# Substitutions in a minibinder against a PucR helix-turn-helix protein

The target was a PucR C-terminal helix-turn-helix domain-containing protein from Actinomycetes.

Target sequence: MAEWRAIGPYRLLTALPPRAHQDPAVGPLLTPAHHELAHTAEVFLDCAGQAGRTAAELGIHRQTLYYRLSRVEKLTGLDLDDGEDRLLLHMALKGARLQ

Starting binder sequence: GVREGLRRLRRDLIEYFVEEEGGEPDDPEASEQLDRHVAAFARHPERLDRVIRRIAAPGLSPEAKASIAFDAFDEIEREEAAAQ

Backbone model:
């Protein structure tokens, strides 16, 4: 079924308490002032960190994407080349949608 | 010359980051990225000249100028990576 596959990690996130996917490092990114950066980061992670796919999906140039991702790293202190940091950020972004 | 073209390029890209991406004029992330662009174009003065001629056209938005420069920068990076 396309719907079940389409909800991906939400198959697990909905079973967790809301605080389980909250992280103070990600909080600054989740503010309304940074909605576009948060969206960019989520698409980047959904695209498995592939810059070309991400830029195409967002309709922006790759160089704009890199600028936005550097701002995400600055706001969160997370390294988007680190697998555990990617997981943490991805869970927090998906979890925020459930709130 | 080359130095003037590089100053023009940096100025136009700063305008893009400020106007289209909401950056501050002295944004460290933008400055770091601009330094990489300037260095790449300094190694390729013929491409710099072509970019400067294109972005001099009247009526271009900051985004349009940035796109022209970014495309050329990506080409430089691909060529240099392939030569490695």
């Amino acid at each position: 079924m396309a719907e079940w596959r389409a909800i991906g990690p939400y198959r697990l996130l909905t079973a967790l308490p809301p605080r389980a996917h909250q992280d103070p490092a990600v909080g600054p990114l989740l503010t309304p002032a940074h909605h576009e950066l948060a969206h960019t980061a989520e698409v980047f992670l959904d695209c498995a960190g592939q810059a070309g796919r991400t830029a195409a999906e967002l309709g922006i140039h790759r160089q704009t994407l890199y600028y936005r991702l550097s701002r995400v790293e600055k706001l969160t202190g997370l390294d988007l080349d680190d697998g555990e940091d990617r997981l943490l950020l991805h869970m927090a972004l998906k979890g925020a949608r459930l709130q | 010359g080359v130095r003037e073209g590089l100053r023009r390029l940096r100025r136009d890209l700063i305008e893009y980051f400020v106007e289209e991406e909401g950056g501050e004029p002295d944004d460290p992330e933008a400055s770091e990225q601009l330094d990489r662009h300037v260095a790449a174009f300094a190694r390729h003065p013929e491409r710099l000249d072509r970019v400067i001629r294109r972005i001099a056209a009247p009526g271009l938005s900051p985004e349009a100028k940035a796109s022209i420069a970014f495309d050329a920068f990506d080409e430089i990076e691909r060529e240099e990576a392939a030569a490695q």

All structures and effects on binding described here were predicted by computer, not measured in a laboratory.

1. Glu21→Phe/Glu29→Met was predicted to weaken binding relative to the starting design. Binder Glu21 had lain against target Thr64 and Tyr67, with a salt bridge to Arg68 and a backbone hydrogen bond to Arg71, while binder Glu29 had touched target Ser70 and Lys74. The variant could not be placed reliably. Loss of the salt bridge was a plausible cause, although the substitutions were not separated.

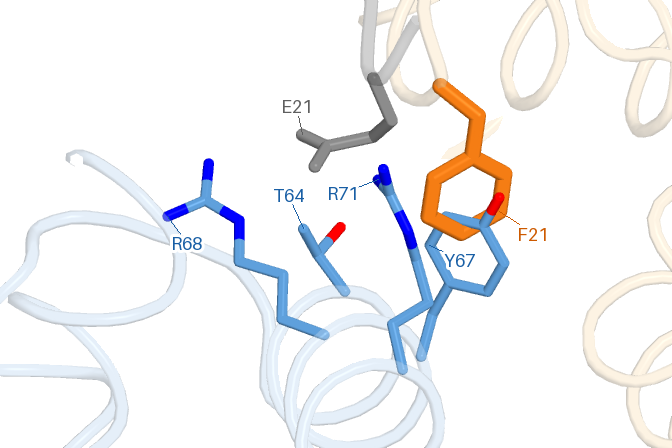
Glu21→Phe is laid onto the earlier pose beside target Thr64, Tyr67, Arg68 and Arg71, with the old side chain gray, the new one orange and target residues blue. These views use one predicted model apiece and draw its polar contacts as dashes; the text follows the consensus of the predictions, so the two can differ.

2. Gly23→Asn/Phe73→Leu made predicted binding weaker. In a binder loop, Asn23 formed hydrogen bonds to target Tyr67 and Arg71, where glycine had made little contact. In helix 4, however, Leu73 scarcely reached target Gln63, against which phenylalanine had rested, and neighboring contacts were rearranged. Poorer packing around Gln63 may have outweighed the new bonds.

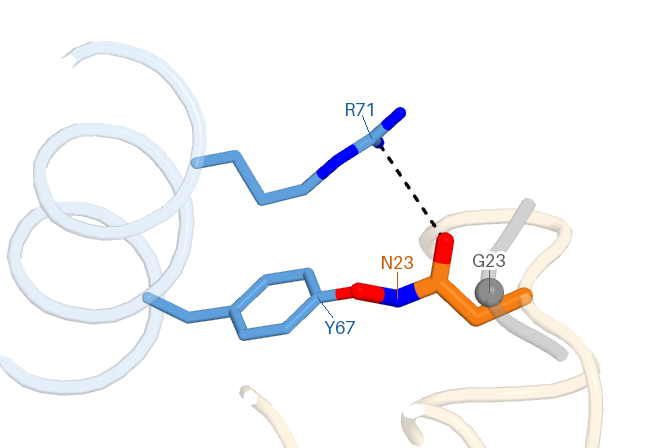
Gly23→Asn is shown with target Tyr67 and Arg71.

3. The Glu21→Arg/Asp71→Phe variant's computed affinity was far lower than that of the starting design. The binder gave up the acidic groups that had paired with target Arg68 and hydrogen-bonded to target His61, and no dependable complex emerged. Arginine near Arg68 might also have introduced repulsion, but either substitution could have been responsible.

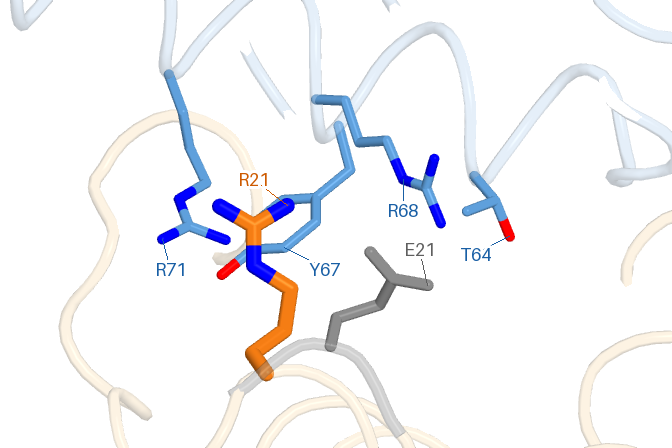
Glu21→Arg is laid onto the earlier pose beside target Thr64, Tyr67, Arg68 and Arg71.

4. Ser67→Arg strengthened predicted binding and was carried forward. Both side chains, on binder helix 4, only grazed target His61, so the contacts did not explain the gain.

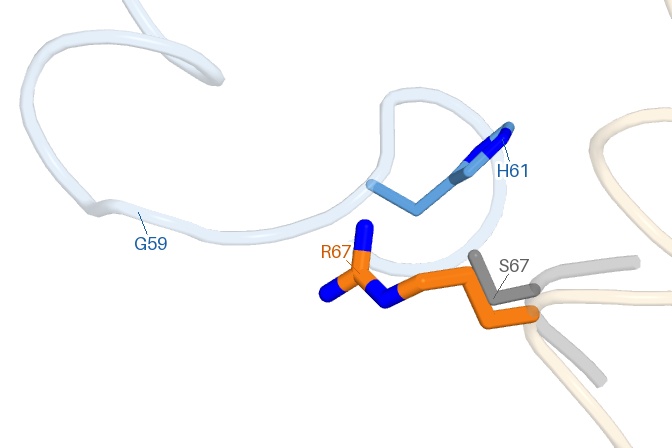
Ser67→Arg is shown with target Gly59 and His61.

5. Gln33→Arg made modelled binding much weaker. From binder helix 2, glutamine had hydrogen-bonded to the backbone and side chain of target Gln63 and leaned on Tyr67. The variant's placement was uncertain. An amide both donates and accepts hydrogen bonds, and the longer, charged arginine probably could not reproduce that fit.

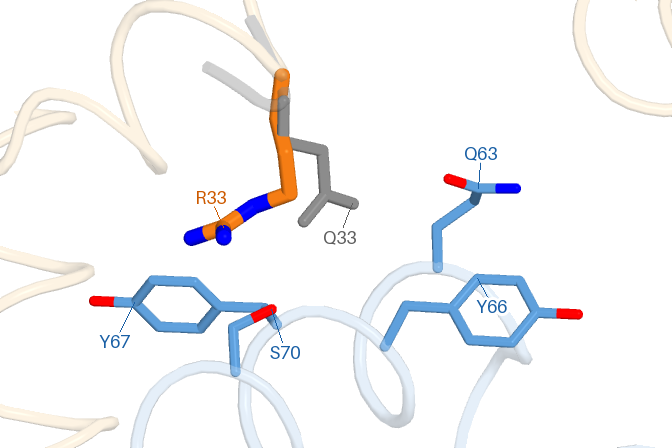
Gln33→Arg is laid onto the earlier pose beside target Gln63, Tyr66, Tyr67 and Ser70.

6. The Arg67→Gln/Asp74→Thr variant's predicted affinity was lower than that of the best design so far. Binder Asp74 had formed a salt bridge with target Arg62 and a hydrogen bond to Gln63, whereas neutral threonine merely brushed target His61. Those losses offered a likely explanation, although the favorable binder Arg67 had also given way to a glutamine with no lasting contact.

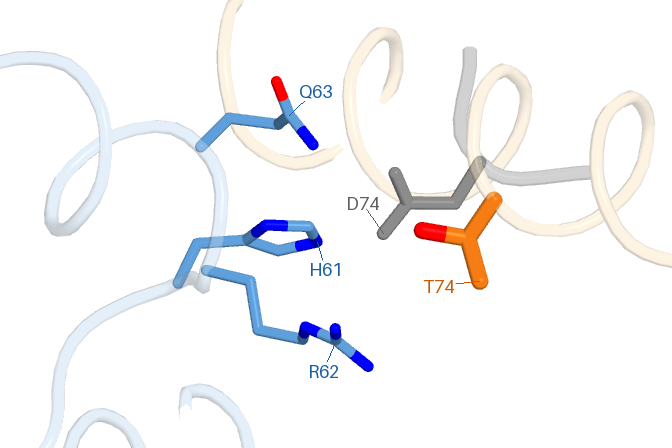
Asp74→Thr is shown with target His61, Arg62 and Gln63.

7. Glu29→Val was predicted to strengthen binding and was retained. On binder helix 2, valine kept the contacts with target Tyr67, Ser70 and Lys74 and added Arg71, while binder His37 gained a hydrogen bond to target Gln63. A compact hydrophobic group may have suited the aromatic ring and the hydrocarbon stems of the basic residues.

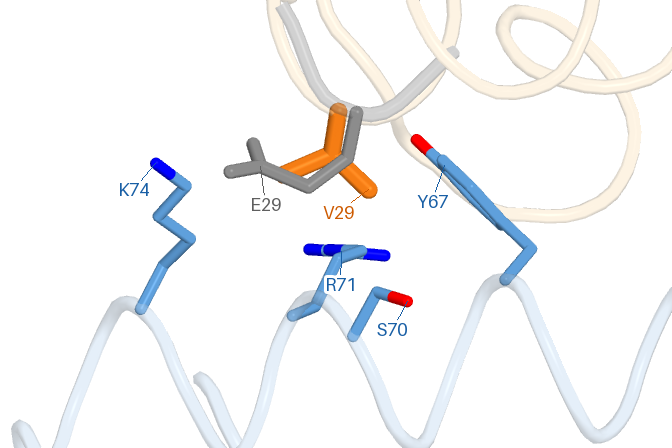
Glu29→Val is shown with target Tyr67, Ser70, Arg71 and Lys74.

8. Asp71→Tyr made computed binding much weaker. The new ring on binder helix 4 lay against target His61 but lacked aspartate's hydrogen bond to it, and binder Asp74 switched its hydrogen bond from target Gln63 to His61. This target loop apparently preferred a small polar partner to a bulky ring.

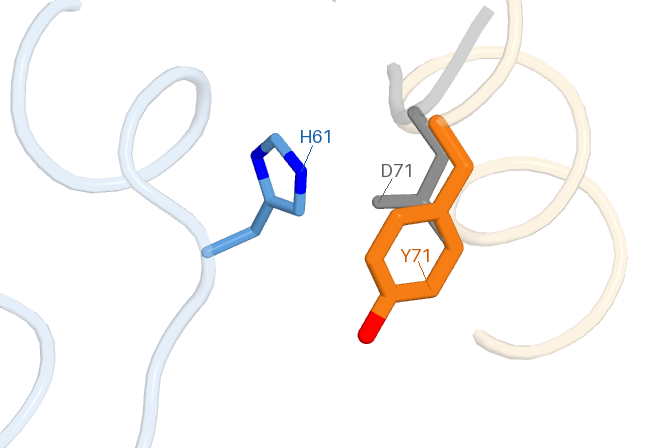
Asp71→Tyr is shown with target His61.

9. Compared with the best design so far, the Tyr16→Asp/Phe17→Val variant had far lower predicted affinity. On binder helix 1, Tyr16 had hydrogen-bonded to target Thr64, and Phe17 had pressed against target Tyr67. No trustworthy arrangement was obtained for the variant; the shorter side chains presumably could not reach these partners.

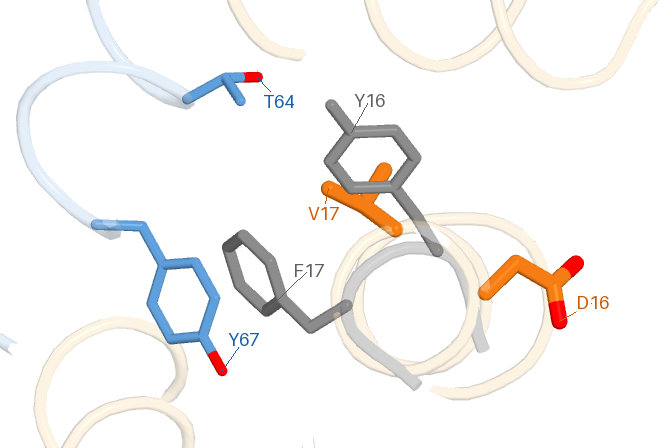
Tyr16→Asp/Phe17→Val is shown with target Thr64 and Tyr67.

10. Arg67→Lys left predicted binding essentially unchanged, and arginine was kept. Lysine lost even the glancing contact with target His61, suggesting that any benefit at this binder position came from positive charge or side-chain length rather than a specific contact.

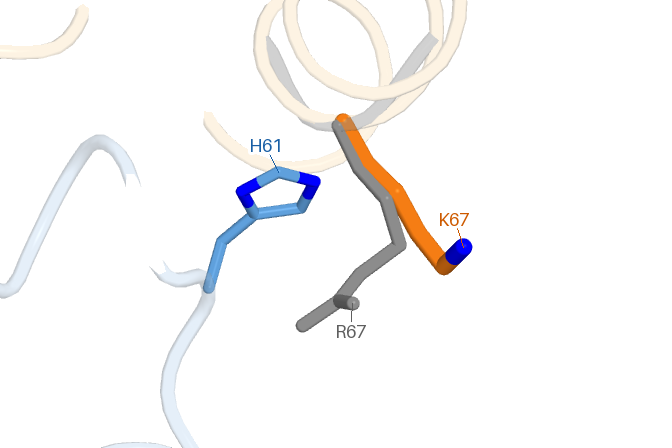
Arg67→Lys is shown with target His61.

11. Gly23→Ala/Ala30→Leu made modelled binding stronger, and both substitutions were carried forward. Binder Leu30 met target Tyr67, as alanine had, while binder position 23 still only skimmed that ring. The gain came although binder Val29 lost contact with target Arg71 and binder Gln33 lost a hydrogen bond to target Gln63. Leucine may have covered the ring better, or alanine may have stiffened the loop.

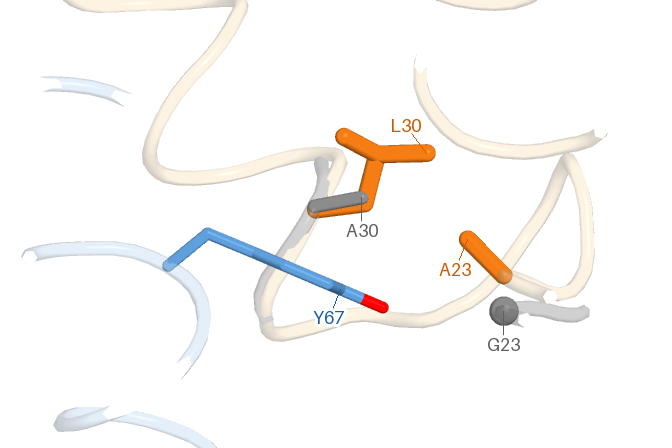
Gly23→Ala/Ala30→Leu is shown with target Tyr67.

12. The Phe17→Ile variant's expected affinity was far below that of the best design so far. Isoleucine still touched target Tyr67, but binder Tyr16 lost its hydrogen bond to target Thr64, and binder Gln33 exchanged a bond to the target's Tyr67 backbone for one to Gln63. The flat phenyl ring may have positioned these neighbors as a branched side chain could not.

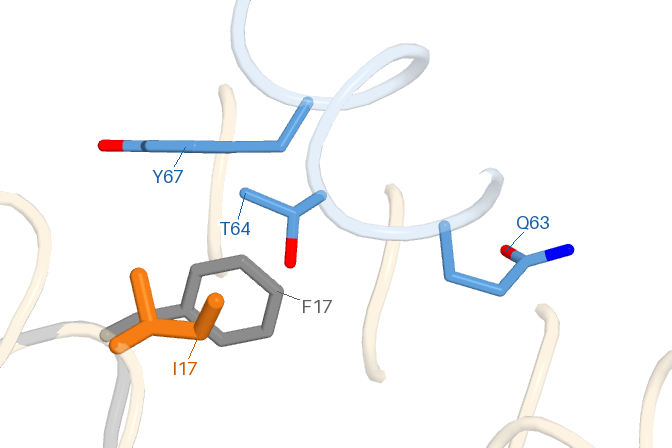
Phe17→Ile is shown with target Gln63, Thr64 and Tyr67.

13. Val29→Gln/Phe70→Leu weakened predicted binding. Binder Gln29 gained a hydrogen bond to the backbone of target Ser70 but left Tyr67, while binder Leu70 kept phenylalanine's contacts with target His61 and Gln63. Reduced nonpolar coverage at either site could have accounted for the decline.

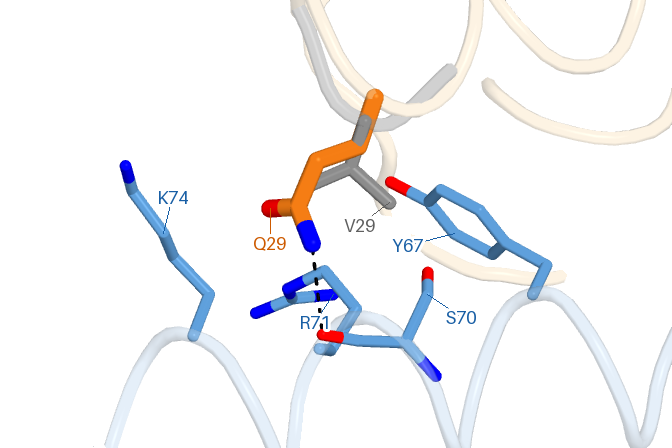
Val29→Gln is shown with target Tyr67, Ser70, Arg71 and Lys74.

14. Leu30→Phe/Phe70→Gln made computed binding much weaker. Both binder positions kept their partners, and Gln70 added a hydrogen bond to target Thr64. However, binder Val29 parted from target Ser70 and Lys74, and binder Gln33 lost its bond to the target's Tyr67 backbone. The larger Phe30 may have crowded helix 2, or glutamine may have been a poor replacement for an aromatic surface.

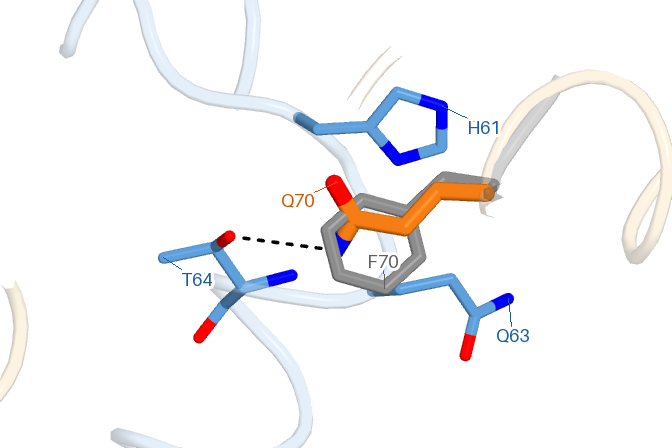
Phe70→Gln is shown with target His61, Gln63 and Thr64.

15. The Tyr16→Phe/Phe73→Gly variant's predicted affinity was far lower than that of the best design so far. Without a hydroxyl, binder Phe16 could not hydrogen-bond to target Thr64. Target Gln63 lost both the ring of binder Phe73 and its bond to binder Asp74. Either substitution could have been costly, and glycine might also have destabilized helix 4.

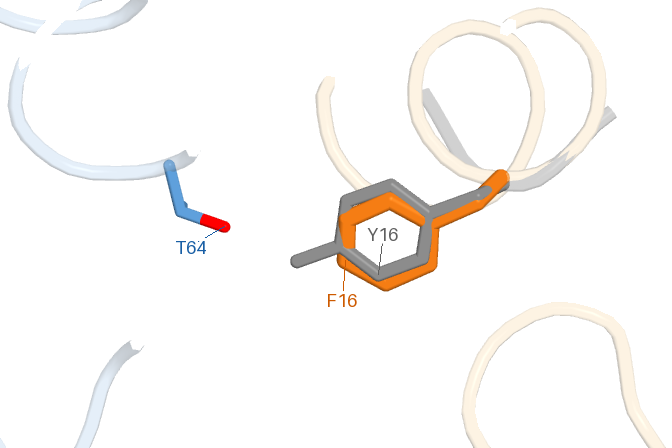
Tyr16→Phe is shown with target Thr64.

16. Val29→Tyr was predicted to weaken binding. Tyrosine still met target Ser70 and Lys74, but both it and binder Gln33 lost contact with target Tyr67. Like glutamine at this position, it apparently fitted beside that ring less well than the compact valine.

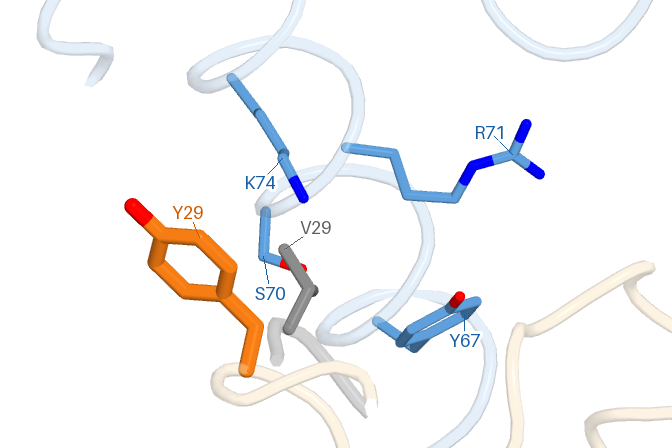
Val29→Tyr is shown with target Tyr67, Ser70, Arg71 and Lys74.

The best design overall was variant 11, carrying Gly23→Ala/Glu29→Val/Ala30→Leu/Ser67→Arg. Its interface was modelled with confidence, and its predicted binding was far stronger than that of the starting design.

Final binder sequence: GVREGLRRLRRDLIEYFVEEEGAEPDDPVLSEQLDRHVAAFARHPERLDRVIRRIAAPGLSPEAKARIAFDAFDEIEREEAAAQ

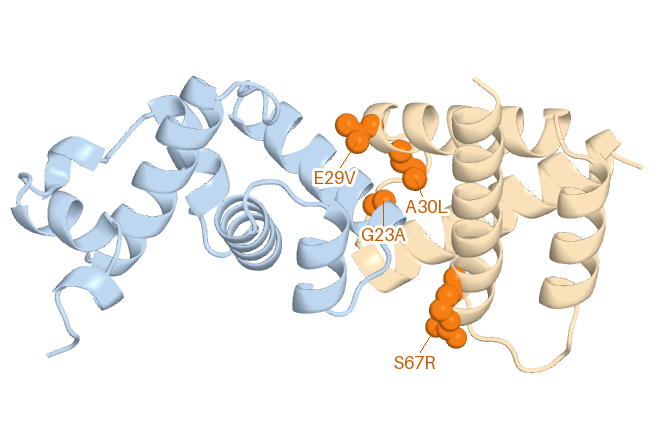
The final complex is shown with the target pale blue, the binder pale orange and the side chains that differ from the start as orange spheres.

The predictions favored a binder that surrounded two target residues, Tyr67 and Gln63. Around Tyr67, the preferred binder residues were aromatic Phe17, compact Val29 and aliphatic Leu30 (introduced together with Ala23), with the amide of Gln33 bonding to the target backbone. Around Gln63, they were aromatic Phe70 and Phe73 and hydrogen-bonding His37 and Asp74. Polar pairs completed the interface: binder Tyr16 with target Thr64, binder Glu21 with target Arg68, and binder Asp71 with target His61. Arginine or lysine was favored at binder position 67 despite making little contact.

Single substitutions argued against isoleucine at binder position 17, arginine at 33, and tyrosine at 29 or 71. Paired substitutions suggested, less conclusively, keeping the acids at 21 and 74 and the aromatic residues at 16, 70 and 73. Variants that added a hydrogen bond while giving up established packing were generally predicted to bind more weakly.